# Reshaping a nanobody against an actinomycete thioredoxin family protein

This site on a thioredoxin family protein from Actinomycetes posed a mixed chemical problem: a strand offered backbone hydrogen bonds, while the neighbouring helix placed opposite charges beside a small nonpolar surface.

Target sequence: MDVEVRYIQGCPSVTVTRERLALALDAVGHPDTDVRLRLVRSVEEAQELGFVGSPTVLVDGTDLFATTEAAIGLSCRLYRDGAAVSGSPSVEQLTDALAERLRTG

Starting nanobody: EVQLVESGGGVVQPGGSLRLSCAASGFTLGNYDTAWYRQAAGIERELIASIVGQRTKMYVDSVKGRFTISRDNSENTMYLQMNSLRAEDTGLYYCARSRFGPLDPEYWGQGTLVTVSS

The two are predicted to dock like this:
Amino acid sequence: MDVEVRYIQGCPSVTVTRERLALALDAVGHPDTDVRLRLVRSVEEAQELGFVGSPTVLVDGTDLFATTEAAIGLSCRLYRDGAAVSGSPSVEQLTDALAERLRTG
Amino acid sequence: EVQLVESGGGVVQPGGSLRLSCAASGFTLGNYDTAWYRQAAGIERELIASIVGQRTKMYVDSVKGRFTISRDNSENTMYLQMNSLRAEDTGLYYCARSRFGPLDPEYWGQGTLVTVSS
């Protein structure tokens, strides 16, 4: 399983996402998974990567929370958890999404 | 009271290896997110590797596969094994403790200098 976090400078939720991802990886039985971190530096790079905001978590090259309505750009991403909106997925959201990816291979 | 002391820096040729150490005192390394940063001349410190939570290791793309972060809890020491060194790896290397992220560490060491001369 290849896990990557793409981000930009100045998004305060990047740190909390890294911590939540570490907890979620442990919860799904993969605590020794090394994570790649990629700083997205330009609009051109965001276009090349299809980057839809910071942070984005990818598993095996695919956005864990992919949506058809996200705009490519150098912005801080928003995640919904019920009625709440946050700059980071919750531990439960990450855990459930990772578990689903491991189930579907 | 909290201290982080880096060591192991030096001058090395491209393709060479170095192992950096970060001795921690005043806290237990395993209870915190900890990281290595580097600072090249004229630019801001950048995160290069971290241990987050109990054992999750995170690396920036430029060092993944070449650098390995590790921790020895019995010695309360964090390490950075640096292989296949390149000229762009030249810089001052810091270990750091953070609760709020790589951009906002709460404690730093004094740094150890790594020079990769071509």

Numbering is sequential along each chain, rather than by an antibody scheme. All structures were computed, as was each verdict on whether binding rose, fell or held; nothing was measured.

Initially, the binder's CDR2 paired backbones with target V35 and L37, while CDR1 and CDR3 approached the helix. Each variant was built on the best design so far, called the template.

## F100->N and L103->K

Where F100->N and L103->K were made, predicted affinity fell sharply. In CDR3, the F100 backbone had hydrogen-bonded to target T15, while L103 had no stable partner. The variant could not be placed reliably, leaving the cause unclear.

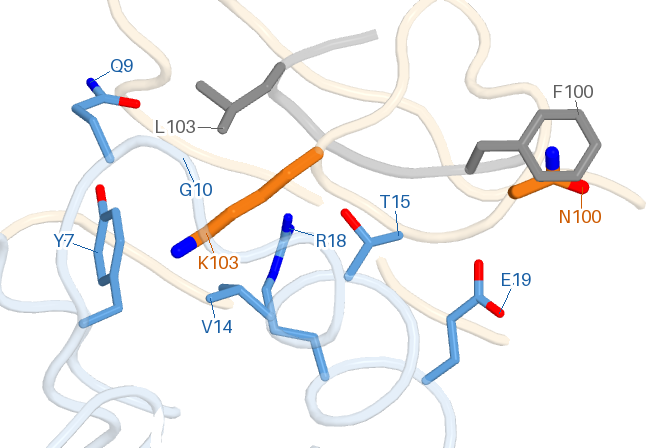
F100->N and L103->K on the template's pose near target T15, R18 and E19, with old side chains gray, new ones orange and target residues blue. The close-ups each come from a single predicted structure, whose polar contacts are dashed; the text follows the consensus of the predictions, so the two can differ.

## D33->N

Swapped into the template, D33->N greatly boosted predicted binding and was kept. The CDR1 aspartate had sat near target E19, another acid. Asparagine, similar in size but neutral, only grazed E19 and probably relieved the repulsion. Elsewhere, binder T56 gained a hydrogen bond to the target P31 backbone, and binder L103 settled against target T15 as F100 lost its bond there.

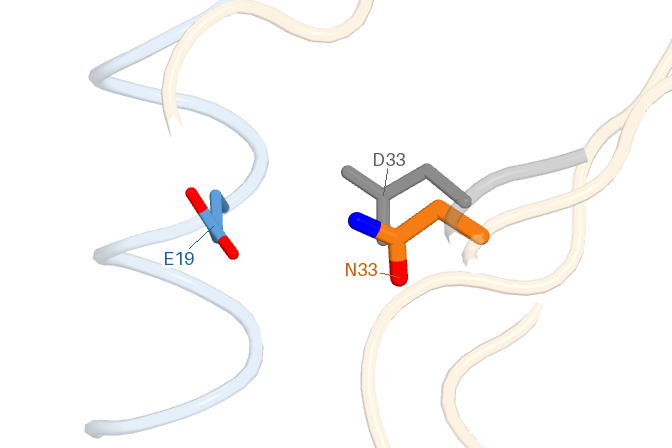
D33->N beside target E19.

## K57->R

The K57->R variant had far lower modelled affinity than the template. In CDR2, K57 had paired backbones with target V35; arginine left no dependable pose. Since both residues offer the same charge and backbone, that contact did not explain the loss.

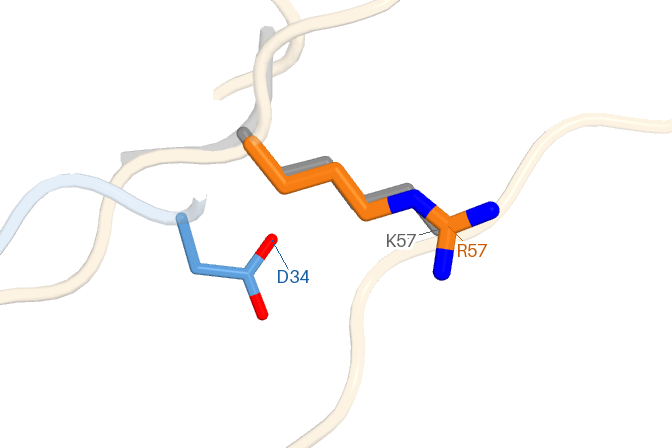
K57->R on the template's pose near target D34.

## V52->W and D104->T

Between the template and the V52->W, D104->T variant, the better predicted binder was the template, by far. V52 in CDR2 had rested against target E19 and A22, whereas D104 in CDR3 only brushed target T15. Tryptophan may have crowded the helix, but the pose was uncertain and neither replacement was tested alone.

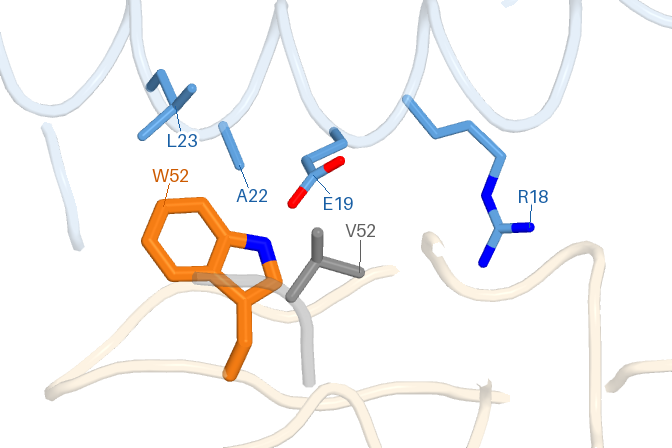
V52->W on the template's pose near target R18, E19, A22 and L23.

## T56->W and L103->Y

T56->W with L103->Y sent computed binding far below the template's. T56 in CDR2 had touched target A22 and hydrogen-bonded to the target P31 backbone; binder L103 had lain against target T15 and R18. No convincing complex emerged, perhaps because one or both rings lacked room.

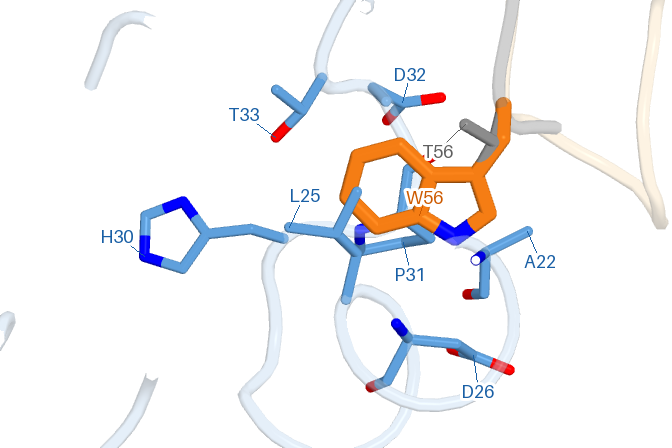
T56->W on the template's pose near target A22, L25 and P31.

## S50->G and R55->K

The S50->G, R55->K variant was predicted to bind much less tightly than the template. In CDR2, glycine lost serine's hydrogen bond to target R18. Arginine had leaned on target P31 and formed a salt bridge with target D32, but the shorter lysine scarcely reached them. Either loss could have mattered, and a new bond from binder N33 to target E19 did not compensate.

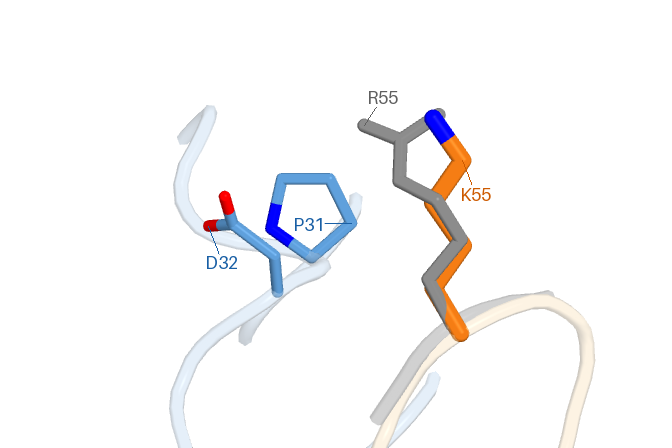
R55->K beside target P31 and D32.

## F100->G and G101->S

Where F100->G and G101->S were made, predicted affinity climbed, and both entered the template. Glycine gave up F100's faint contact with target E19, while S101 hydrogen-bonded to that glutamate, as the G101 backbone had. Shedding a little-used ring and adding a hydroxyl may have suited this polar surface.

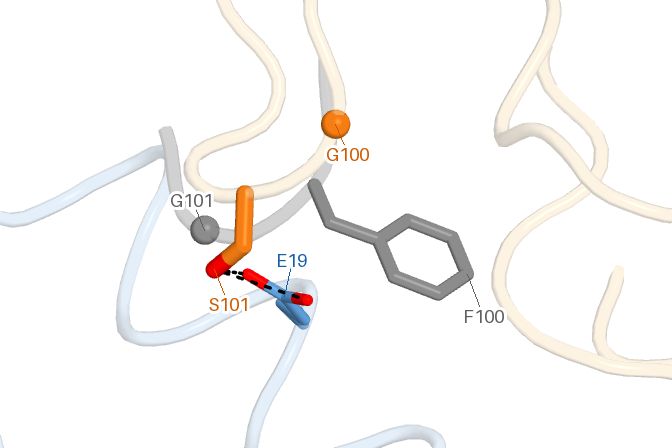
F100->G and G101->S beside target E19.

## G53->N and S101->G

Introduced together, G53->N and S101->G severely impaired modelled binding. Binder position 101 lost its bond to target E19 and, in a shifted pose, merely skimmed target E48. CDR2 position 53, previously without a steady partner, bonded to the backbone of target G50. Packing against target D34 and R36 was also reduced.

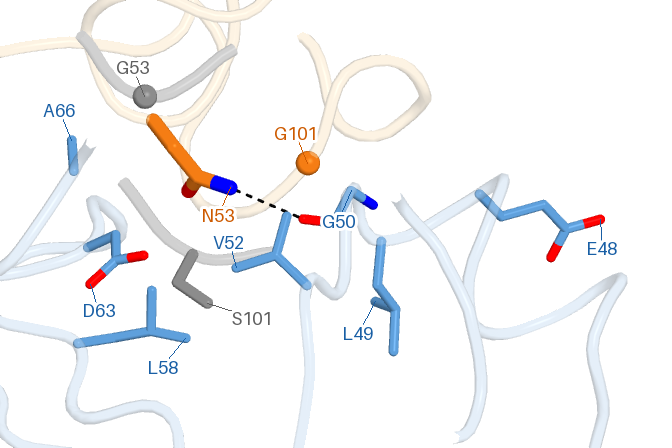
G53->N and S101->G near target E48, L49 and G50, with the template laid onto the new pose.

## S101->G

With S101->G alone, computed affinity decreased steeply relative to the template. The serine's bond to target E19 vanished, as did binder L103's packing on target T15 and R18, although binder N33 gained a bond to E19. Consecutive glycines at 100 and 101 may have left CDR3 too flexible.

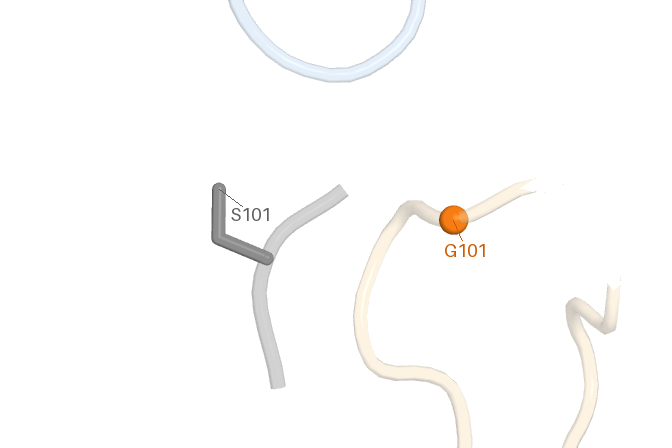
S101->G, with the template laid onto the new pose and no target residue close enough to draw.

## T56->F and Y59->L

Of the template and the T56->F, Y59->L variant, the predictions strongly preferred the template. Phenylalanine removed the T56 hydroxyl beside target P31. Leucine replaced a CDR2 tyrosine that had lain on target D34 and paired backbones with target V35 and L37. Without a reliable pose, the blame could not be divided.

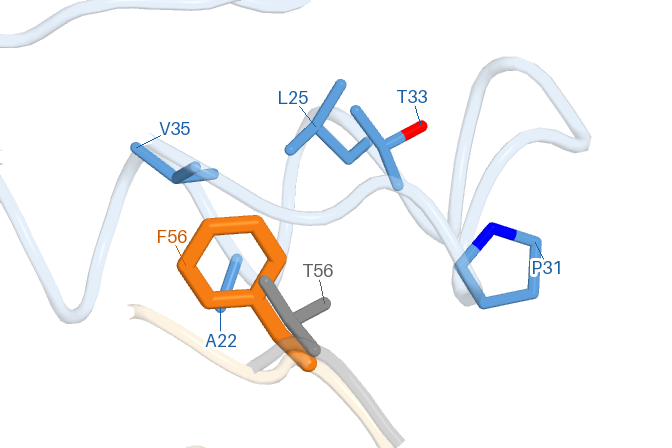
T56->F on the template's pose near target A22, L25 and P31.

## M58->Y and L103->D

M58->Y with L103->D drove predicted binding far down and left the pose unresolved. M58 in CDR2 had nestled against target R18, V35 and L37, and binder L103 against target T15, R18 and E19. A rigid ring might not fit where methionine did, and aspartate might repel E19.

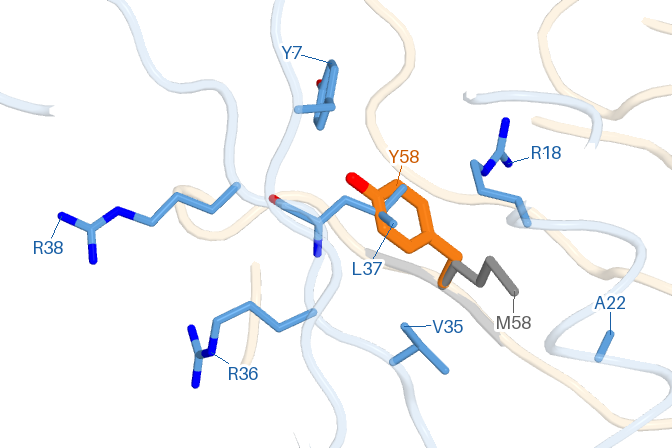
M58->Y on the template's pose near target R18, V35 and L37.

## T56->V and P102->S

The T56->V, P102->S variant was expected to bind about as tightly as the template, which stayed unchanged. Valine, shaped like threonine, lost the hydroxyl's bond but kept the backbone pairing and added packing on target L25 and P31, possibly an even trade. CDR3 position 102 remained peripheral, and binder S101 lost its bond to target E19.

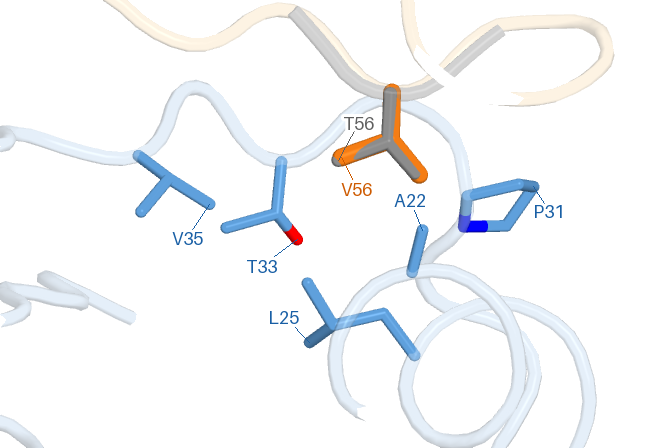
T56->V beside target A22, L25 and P31.

## Y59->T

Where Y59->T was made, modelled affinity plunged and no trustworthy pose remained. Threonine could in principle supply the same backbone bonds to target V35 and L37, so the tyrosine side chain probably mattered, whether by covering target D34 or by supporting the binder's own strand.

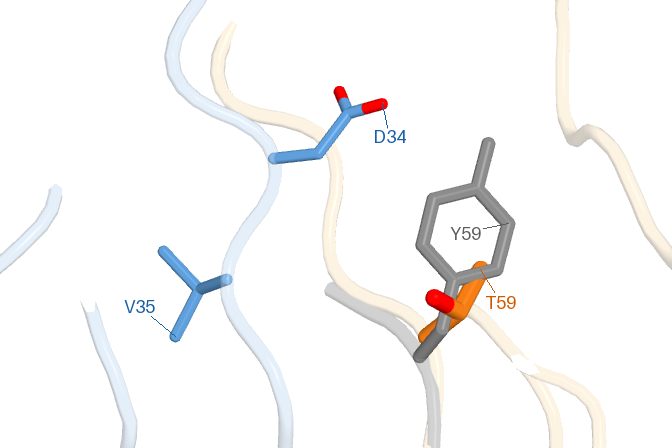
Y59->T on the template's pose near target D34 and V35.

## G53->N and P102->G

Swapped into the template, G53->N and P102->G improved predicted binding, and both were carried forward. N53 packed against target A22, where glycine had made no lasting contact. G102, like the proline, hardly touched the target, but binder L103 gained a backbone bond to target E19 while S101 lost its own. Added packing, a freer CDR3 backbone or both may have helped.

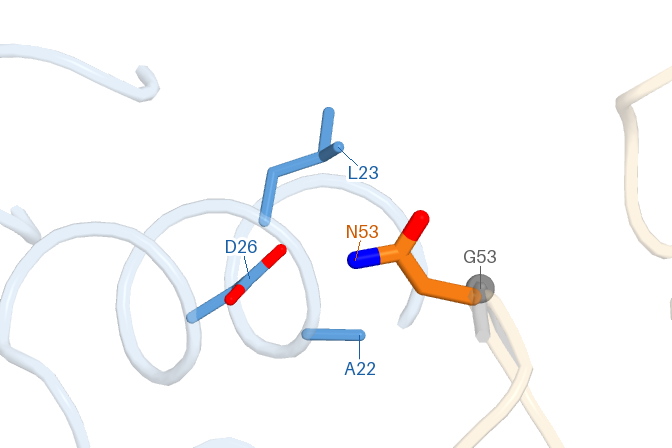
G53->N beside target A22, L23 and D26.

## N53->W

The N53->W variant showed much lower computed affinity than the template. Tryptophan extended the packing from target A22 to E19 and L23 and hydrogen-bonded to the E19 backbone. These richer contacts did not explain the decline.

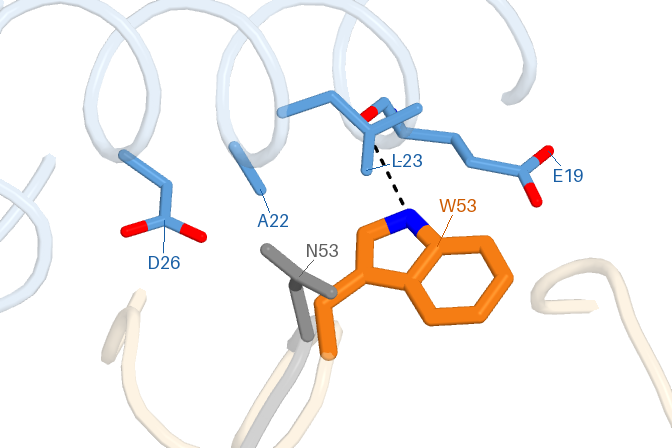
N53->W beside target E19, A22, L23 and D26.

## K57->F

Between the template and the K57->F variant, the template was by far the better modelled binder. Lysine's backbone bond to target V35 gave way to an uncertain pose. As arginine had also fared poorly, lysine seemed to have a role that neither charge nor this contact captured.

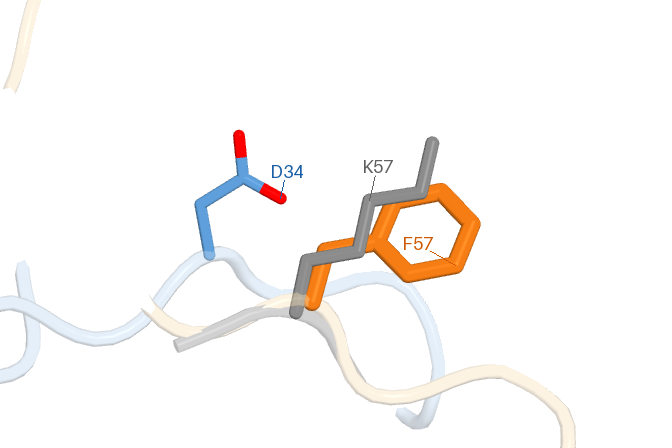
K57->F on the template's pose near target D34.

## R55->S and L103->V

R55->S with L103->V lowered predicted binding greatly, with no credible placement. Serine could not reproduce arginine's salt bridge to target D32, and valine may have been too short to cover target T15, R18 and E19 as leucine had.

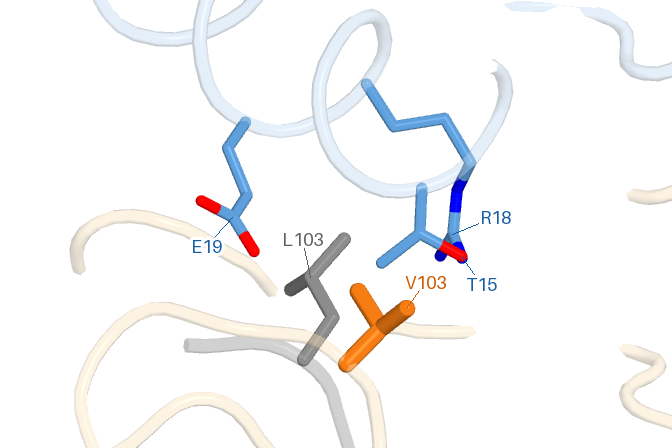
L103->V on the template's pose near target T15, R18 and E19.

## R55->F and Y59->L

The R55->F, Y59->L variant was computed to bind far less tightly than the template. It removed both the charge facing target D32 and the tyrosine over target D34. Either could have been responsible, but the pose was too uncertain to interpret.

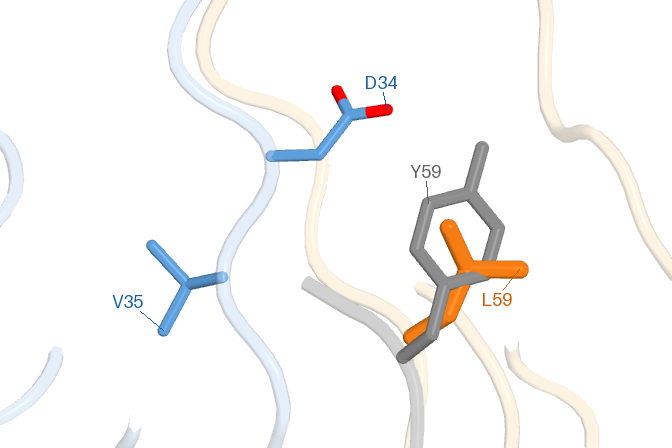
Y59->L on the template's pose near target D34 and V35.

## What this target wanted

The best design combined D33->N, G53->N, F100->G, G101->S and P102->G. Its interface was confidently modelled, and its predicted binding far exceeded that of the start.

Final sequence: EVQLVESGGGVVQPGGSLRLSCAASGFTLGNYNTAWYRQAAGIERELIASIVNQRTKMYVDSVKGRFTISRDNSENTMYLQMNSLRAEDTGLYYCARSRGSGLDPEYWGQGTLVTVSS

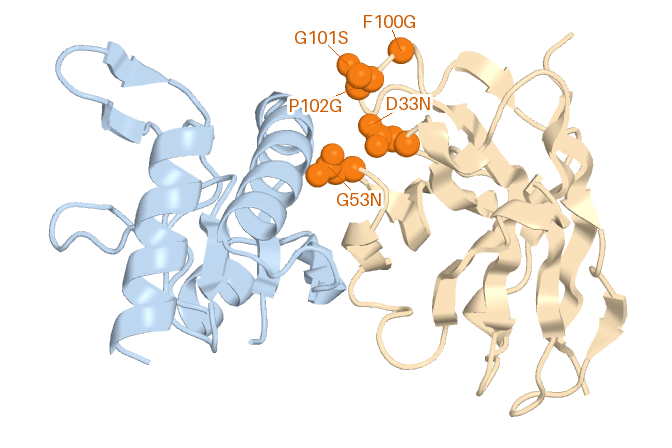
The final complex, with the target pale blue, the binder pale orange and side chains that differ from the start as orange spheres.

The predictions favored preserving binder K57, M58 and Y59 along the target strand, with S50 bonding to target R18, and R55 and framework D61 forming salt bridges to target D32 and R36 respectively. Single replacements supported K57 and Y59 most directly. Binder positions 52 and 56 appeared to suit compact, branched side chains.

Along the helix, the predictions favored a binder with neutral N33, serine at 101 between glycines, modestly sized N53 and leucine at 103. They disfavored acids near target E19, and every variant that introduced an aromatic ring lost predicted affinity, even when it gained contacts.